Scientist: The site on this DUF2283 domain-containing protein from the Asgard group mixes acidic side chains, greasy patches and exposed backbone. How does a nanobody satisfy all three at once?

The target is: MNISYDRVADALYIKFSNENIAESDEISDGIILDYNKDGKIIGIEILNYSKRNIDLNKLIMLHEEEIVAEVAVCR

The starting nanobody is: QVQLVESGGGLVQAGDSLRLACAASGITFSLYNMGWFRQAPGKEREYIARIGFNGRPTYYADSVKGRYTISRDNAKNTAYLQMNSLKPEDTANYYCAAATILYLPPDEEGYAYWGQGTQVTVSS

Computed backbone of the complex, before any changes:
Amino acid sequence: MNISYDRVADALYIKFSNENIAESDEISDGIILDYNKDGKIIGIEILNYSKRNIDLNKLIMLHEEEIVAEVAVCR
Amino acid sequence: QVQLVESGGGLVQAGDSLRLACAASGITFSLYNMGWFRQAPGKEREYIARIGFNGRPTYYADSVKGRYTISRDNAKNTAYLQMNSLKPEDTANYYCAAATILYLPPDEEGYAYWGQGTQVTVSS
């Protein structure tokens, strides 16, 4: 798992795989799930990251399914 | 034990509407992406619609776009397919399917759980 933050875009990216993105789904404003060609999740994009109450220290301790579920309830 | 049970099928006339329901048990429904498929006699199964766990529709086949609406009610563990302006070519057995939030399936192979189907027959 690789996590990066773009300070100019205020965007956090959580990468589970180096595969190419085949489809993306914005599940809420500024929270985007990225999928490979087989439909498996490969990353999460979080826009306006600094304006959210997301505990990154908590997320890095979770499995992929738990990370997705946790981000899905964040606002 | 996971079960998906479709209901709401029947015999209707061209131009009518029907609402299908897919009741889920044995899963945490709010953590699943849901799909609808249909299969007419002698034809391959067709992927017709998909809705994300968050309640956003993510796919409609061109054959149903503008006429069908997929929705869900997580409090009732149920997905829905509203079918308007039905045509004889919509006659098929309709199936719901479920995949975990780790998958947004582009085809039927990514769905882990399937209902047994409900028949929709549209007469002219």
């Amino acid at each position: 798992m690789n996590i990066s933050y773009d300070r100019v875009a205020d965007a956090l990216y959580i990468k589970f795989s180096n595969e190419n993105i085949a489809e993306s789904d914005e599940i809420s404003d500024g929270i985007i799930l990225d999928y490979n060609k087989d439909g498996k999740i490969i990353g999460i994009e979080i826009l306006n990251y600094s304006k959210r109450n997301i505990d990154l220290n908590k997320l890095i301790m979770l499995h992929e399914e738990e990370i997705v579920a946790e981000v899905a309830v964040c606002r | 034990q996971v079960q998906l049970v479709e209901s709401g099928g029947g015999l209707v006339q061209a131009g009518d509407s029907l609402r299908l329901a897919c009741a889920a048990s044995g899963i945490t429904f709010s953590l699943y992406n849901m799909g609808w498929f249909r299969q007419a006699p002698g034809k391959e199964r067709e992927y017709i619609a998909r809705i994300g766990f968050n309640g956003r529709p993510t796919y409609y086949a061109d054959s149903v776009k503008g006429r069908y609406t997929i929705s869900r009610d997580n409090a009732k563990n149920t997905a829905y397919l509203q079918m308007n302006s039905l045509k004889p070519e919509d006659t098929a057995n309709y199936y719901c399917a479920a995949a975990t939030i780790l998958y947004l399936p582009p085809d039927e192979e990514g769905y882990a759980y399937w209902g047994q189907g409900t028949q929709v027959t549209v007469s002219s």

Colleague: It begins with CDR2 against an acidic strand, and CDR3 against a helix and a neighbouring loop. Every structure and binding change here comes from a computational model, not from measurement. Numbering runs sequentially along each chain, without an antibody scheme, and each variant is compared with the reference, the best design so far.

Scientist: Take L to I at position 104. The binder's leucine rests on target Y35, and its backbone hydrogen-bonds to that of G39. What's the predicted effect on binding?

Colleague: Negative, strongly. No reliable binding arrangement emerges. Isoleucine is just as greasy but branches right beside the backbone, which may disturb the pairing with G39.

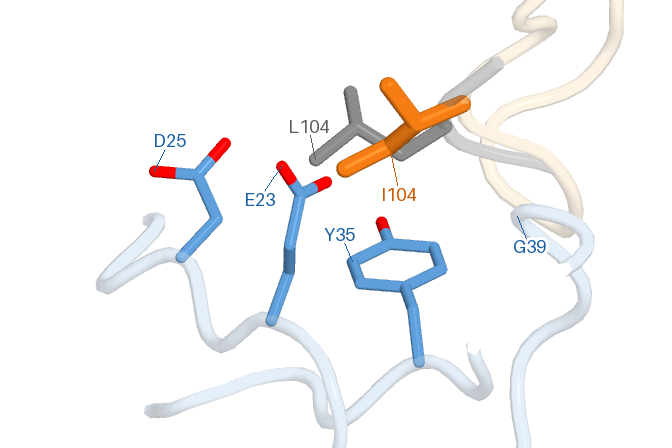
L to I at position 104 near target Y35 and G39, with the old side chain gray, the new one orange and target residues blue. Each close-up shows one of several predicted models, with close polar atoms joined by dashes; the text goes by what most predictions agree on, which may be fewer bonds.

Scientist: Binder P106 sits against target D38. With P to T at position 106, is the variant predicted to hold on as well as before?

Colleague: No, far less well, and the model cannot place it with confidence. Proline's ring restricts the backbone, so threonine may leave CDR3 too loose.

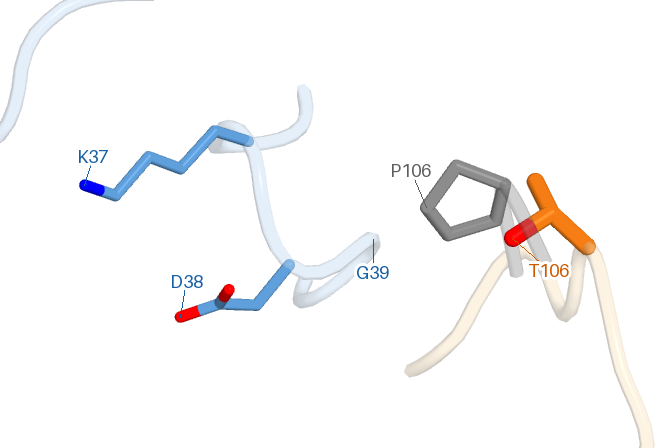
P to T at position 106, beside target K37, D38 and G39.

Scientist: Binder Y103 lies against target K40. Would predicted binding be better or worse after Y to S at position 103?

Colleague: Much worse, with no dependable pose. An aromatic ring can cover lysine's long hydrocarbon stem, and serine is probably too short to do so.

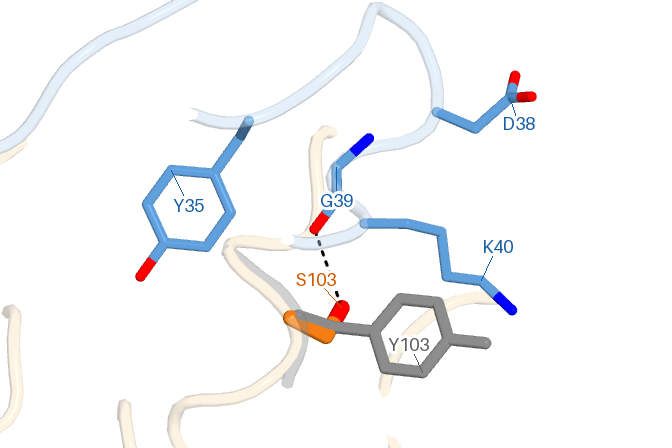
Y to S at position 103, near target G39 and K40.

Scientist: Back to the leucine on target Y35 and G39. What's the computed effect of L to N at position 104?

Colleague: Negative, though less drastic than isoleucine. Asparagine keeps both the Y35 contact and the G39 backbone bond. Its leucine-like branching may preserve the geometry, while its polar amide makes a poorer partner for the ring.

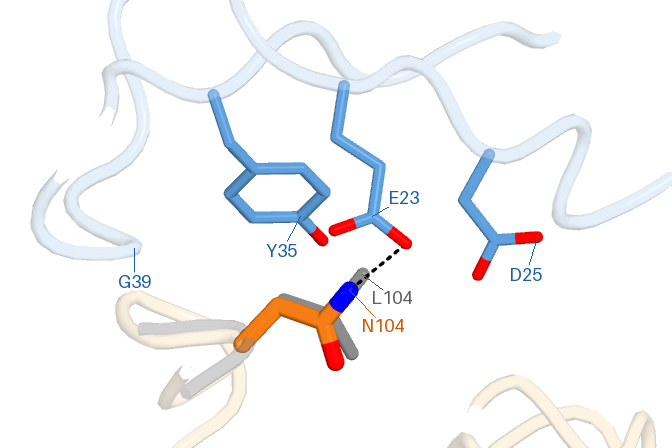
L to N at position 104, near target Y35 and G39.

Scientist: Now N to R at position 54 with P to K at position 106. The asparagine touches target I27 and bonds to its backbone, and the proline meets D38. Does the modelled grip hold up?

Colleague: No, it weakens. R54 still touches I27 but bonds to target A72's backbone instead, and binder L31 picks up A69. K106 forms a salt bridge with target E23, while binder R50 loses its own. The added charge may merely trade one bridge for another, though either swap could be responsible.

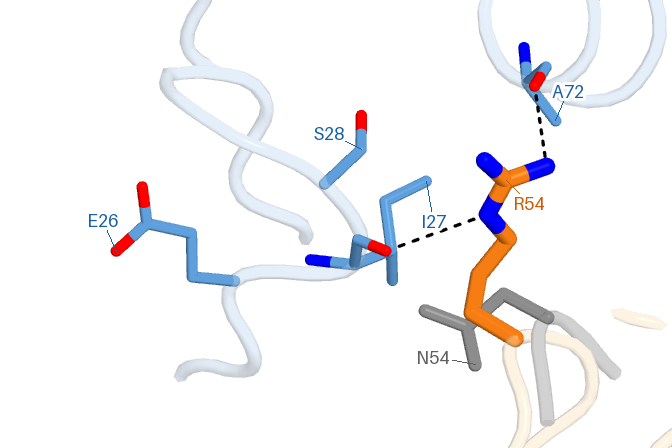
N to R at position 54, with target I27 and A72.

Scientist: Consider I to L at position 101 and L to F at position 102. I101 touches target V68 and A69, while L102 pairs backbones with I41 and contacts I41, E64 and E65. Is binding expected to be better or worse?

Colleague: Far worse, without a credible pose. Both swaps stay hydrophobic, so shape is the likely trouble, but I can't say at which position.

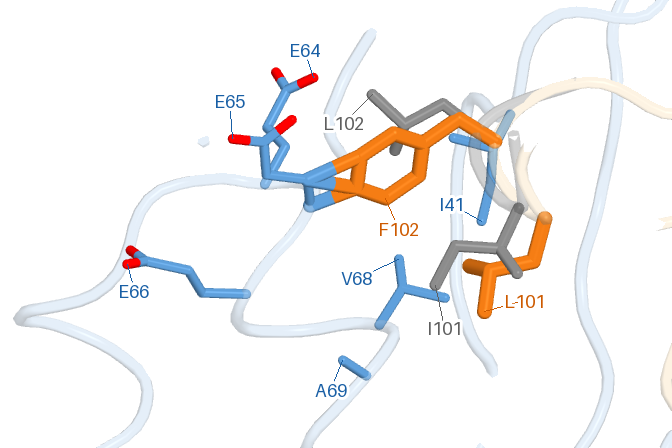
I to L at position 101 and L to F at position 102, near target I41, E65 and V68.

Scientist: Binder T100 has no lasting contact with the target. What does T to D at position 100 do to predicted binding?

Colleague: It improves it, and this variant becomes the reference. Aspartate makes no lasting contact either, so the contacts don't explain the gain. It might help set the shape of CDR3.

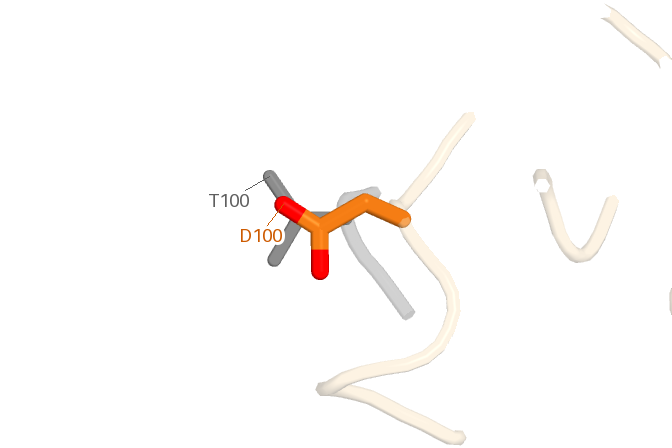
T to D at position 100, with no target residue close enough to draw.

Scientist: On that background, take L to T at position 31 and I to F at position 101. L31 grazes target A72, while I101 touches V68 and A69 and has a backbone hydrogen bond to Y35. Is it expected to hold on as well?

Colleague: Yes, and even better, so both swaps join the reference. F101 keeps those contacts and reaches target V73. T31 also meets V73, and binder F53 shifts there from A72. Fuller coverage of the helix's hydrophobic face plausibly helps, though neither swap can take sole credit.

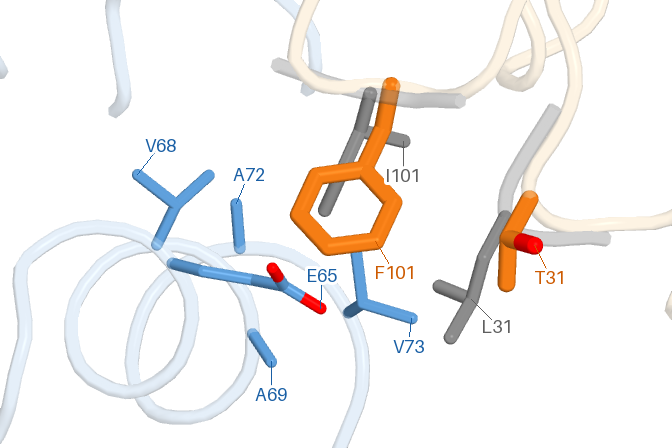
L to T at position 31 and I to F at position 101, by target V68, A69, A72 and V73.

Scientist: What about N to D at position 33 with L to R at position 102? N33 just brushes target Y35. L102 pairs with I41's backbone and now nestles among I41, E65 and V68. Better or worse, by prediction?

Colleague: Much worse, with no trustworthy pose. Arginine might seem suited to E65, but it probably puts charge against the greasy I41 and V68. The aspartate may cost something too.

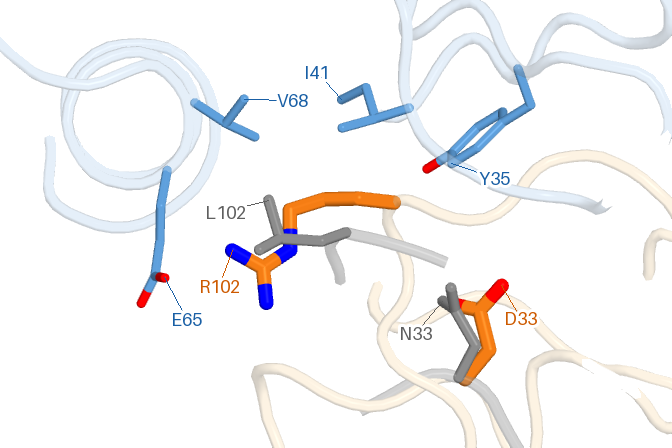
N to D at position 33 and L to R at position 102, laid onto the reference pose near target Y35, I41, E65 and V68.

Scientist: Binder R50 and R56 form salt bridges with target E23 and D25, respectively. What's the modelled effect of R to K at position 50 with R to Y at position 56?

Colleague: Negative. K50 keeps the E23 bridge, but Y56 only skims D25 and E26. Losing a positive charge beside this acidic strand is the likelier cause, although lysine may contribute.

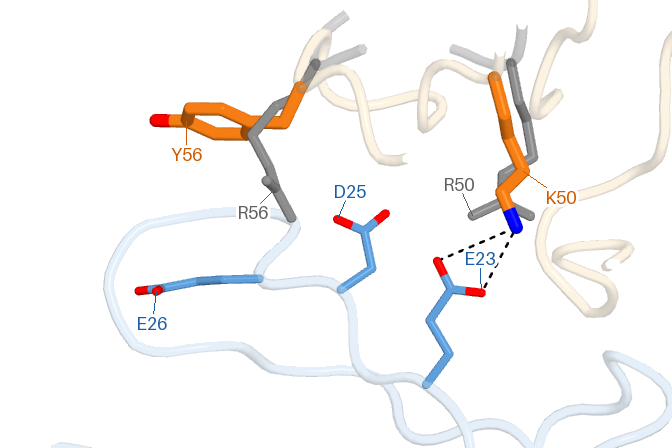
R to K at position 50 and R to Y at position 56, facing target E23, D25 and E26.

Scientist: Take F to D at position 53 and L to M at position 102. F53 covers target I27, L33 and V73, and L102 sits at I41, E65 and V68. Does the predicted hold survive?

Colleague: No, it is far weaker, and the nanobody docks differently. D53 forms a salt bridge with target K15, and M102 has no persistent contact. Replacing a ring with a charge probably makes the original greasy patch inhospitable, though methionine's share is unknown.

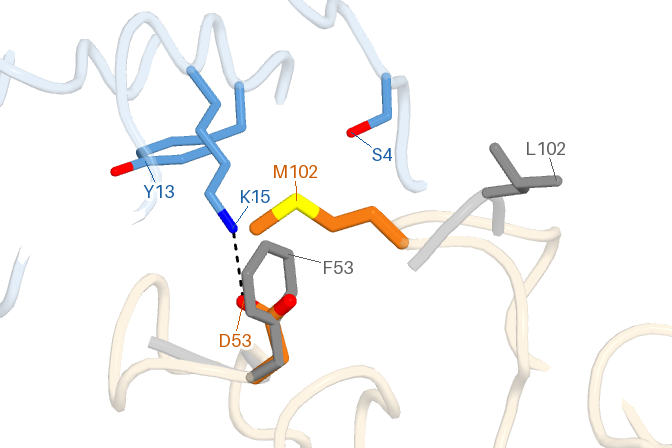
F to D at position 53 and L to M at position 102, with the old binder laid onto the new pose near target S4, Y13 and K15.

Scientist: And L to V at position 102 with L to G at position 104? These leucines pair backbones with target I41 and G39, and L104 now touches E23 as well as Y35. Would computed binding rise or fall?

Colleague: Fall sharply, with no convincing pose. Valine shortens one side chain and glycine removes the other, which likely strips away the packing around both backbone pairings.

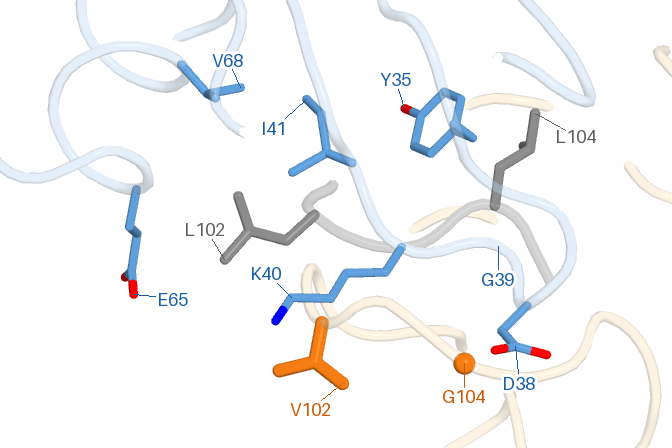
L to V at position 102 and L to G at position 104, laid onto the reference pose near target Y35, G39 and I41.

Scientist: What's the predicted effect of L to Y at position 102 alone, where leucine touches target I41, E65 and V68?

Colleague: Strongly negative. Tyrosine keeps the backbone bond and the contacts with I41 and E65, but loses V68. The space apparently fits leucine better than a long, flat ring, and the backbone bond alone seems insufficient.

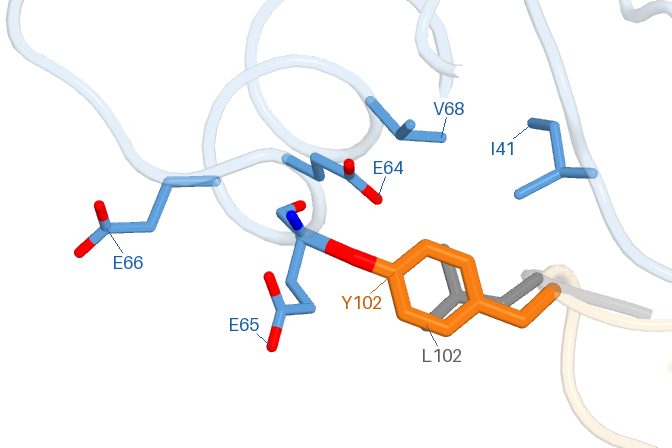
L to Y at position 102, near target I41, E65 and V68.

Scientist: Now F to I at position 101 with P to Y at position 106. F101 spans target V68, A69 and V73 and bonds to Y35, while P106 touches D38. Is the variant modelled to hold on as well?

Colleague: No, far less well. Y106 hydrogen-bonds to target E23 and N36's backbone and lies along K37 to G39. But I101 touches E65, V68 and A69 without the Y35 bond, binder positions 31, 53 and 101 all lose V73, and L102 loses V68. The new loop contacts seemingly cannot repay the lost helix packing or proline's stiffness.

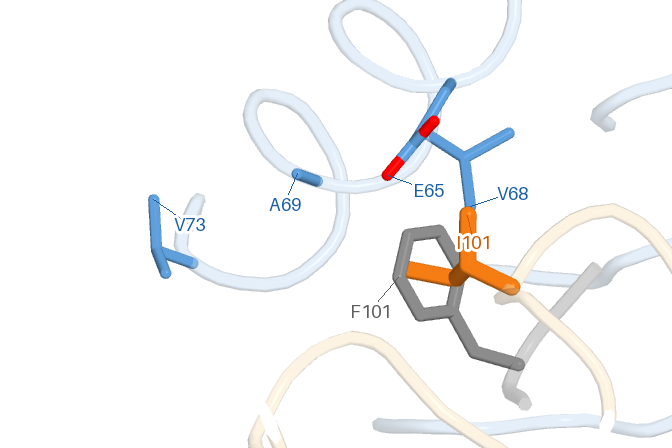
F to I at position 101, beside target E65, V68, A69 and V73.

Scientist: Return to the tyrosine on target K40. Should we expect better or worse binding after Y to D at position 103?

Colleague: Much worse, and no pose is well supported. Aspartate could in principle pair with lysine, but taken with serine, this suggests that a broad packing surface matters more than opposite charge.

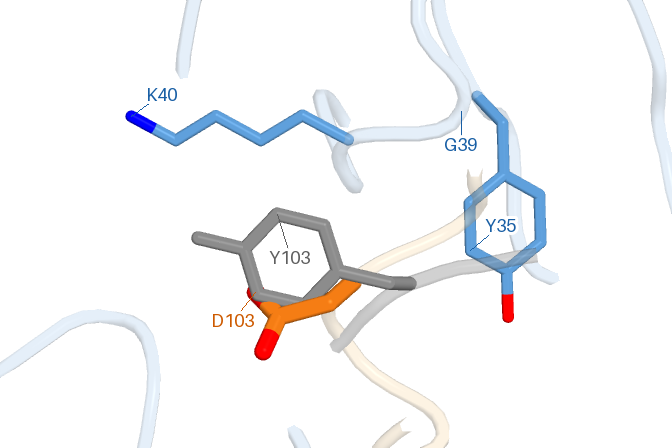
Y to D at position 103, laid onto the reference pose near target Y35, G39 and K40.

Scientist: Binder N54 touches target I27 and now bonds to the backbone of both E26 and I27. What's the computed effect of N to L at position 54?

Colleague: Negative, by a wide margin. Leucine touches target I27 and R75, but its side chain cannot hydrogen-bond. Binder T31, F53 and F101 all lose V73, and F101 gains E65. The bond to the strand may help position the whole interface.

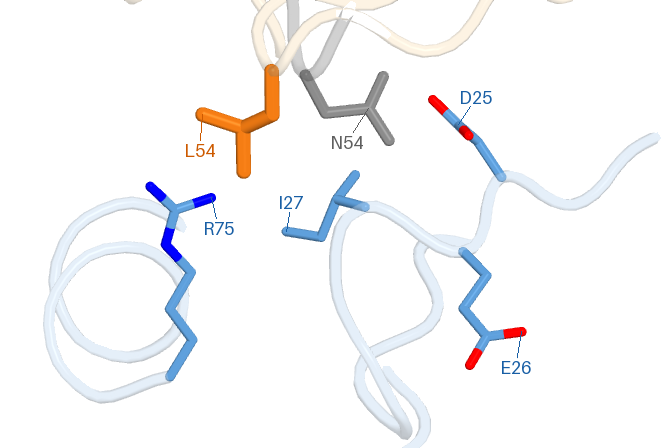
N to L at position 54, near target E26, I27 and R75.

Scientist: Take L to I at position 102 and L to S at position 104, the leucines against target I41 and V68, and E23 and Y35, respectively. Does the predicted grip stay as good?

Colleague: No, it is much poorer, and the placement is uncertain. Isoleucine's branching may strain the pairing with I41, and serine offers Y35 little surface. Either could be enough.

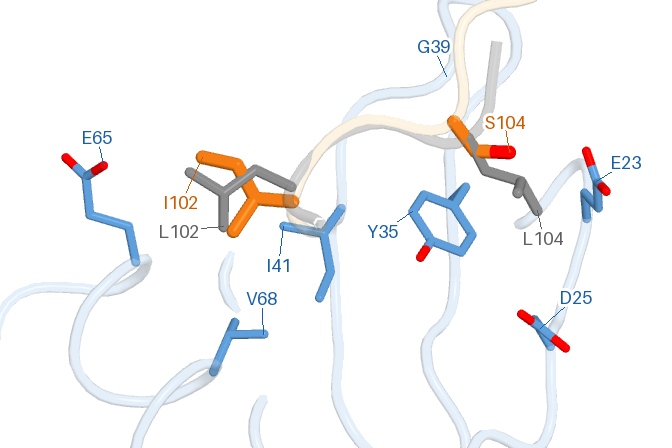
L to I at position 102 and L to S at position 104, near target Y35, G39, I41 and V68.

Scientist: Consider N to S at position 54 with L to F at position 104. N54 bonds to the backbone of target E26 and I27, while L104 touches E23 and Y35 and pairs with G39. Better or worse, as modelled?

Colleague: Better, and both swaps enter the reference. S54 keeps the I27 bond, and F104 keeps Y35 and G39. Binder R56 now bonds to I27's backbone and leans on I27 and S28. Meanwhile, F53 loses I27, F101 its Y35 bond, and P106 its D38 contact. Serine may make room for R56, and phenylalanine may suit Y35's ring, but their contributions can't be separated.

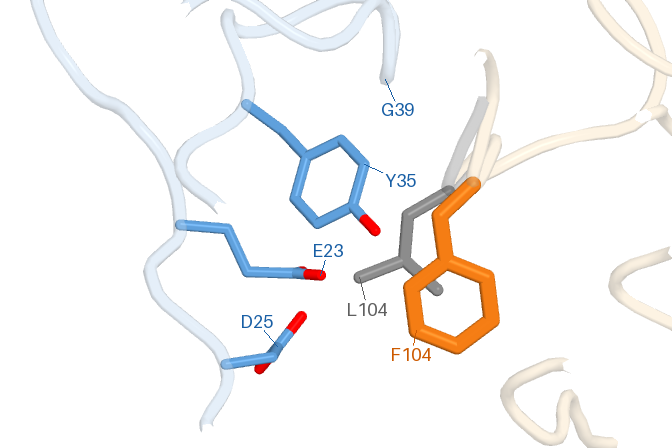
L to F at position 104, near target Y35 and G39.

Scientist: Which design comes out best overall?

Colleague: That one, carrying T31, S54, D100, F101 and F104. It has a confidently modelled interface and is predicted to bind far better than the start.

Its sequence is: QVQLVESGGGLVQAGDSLRLACAASGITFSTYNMGWFRQAPGKEREYIARIGFSGRPTYYADSVKGRYTISRDNAKNTAYLQMNSLKPEDTANYYCAAADFLYFPPDEEGYAYWGQGTQVTVSS

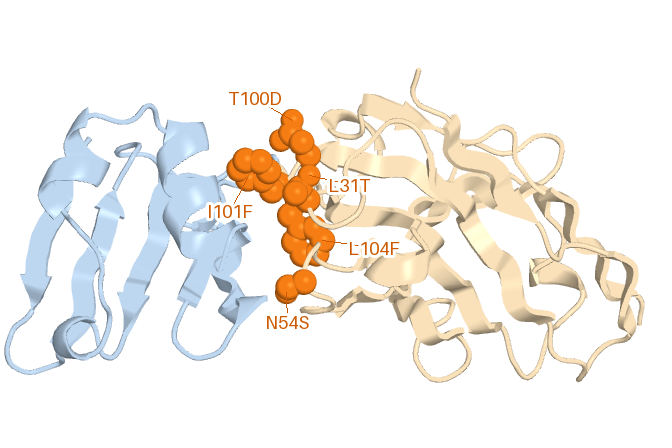
The final complex, with the target pale blue, the binder pale orange and side chains that differ from the start as orange spheres.

Scientist: So what does this target want from a binder?

Colleague: The predictions favor a CDR3 that pairs backbones with target I41 and G39 through positions 102 and 104, backed by well-fitting hydrophobic side chains. That means leucine at 102, a broad ring at 103 against K40, and phenylalanine or leucine at 104 against Y35. Binder F101, F53 and T31 converge on target V73, with F101 also covering V68 and A69.

Along the acidic stretch, they favor a small hydrogen-bonding residue at 54 for I27's backbone, with R50 bridging to E23 and R56 now to D29. Binder P57 and Y59 cover target D25. Aspartate at 100 and proline at 106 are also preferred, perhaps for loop shape.

They disfavor small polar residues at 103, tyrosine at 102, isoleucine or asparagine at 104, and leucine at 54. Less certainly, since those swaps come in pairs, they argue against charge at 53 or 102, where the target offers hydrophobic surface.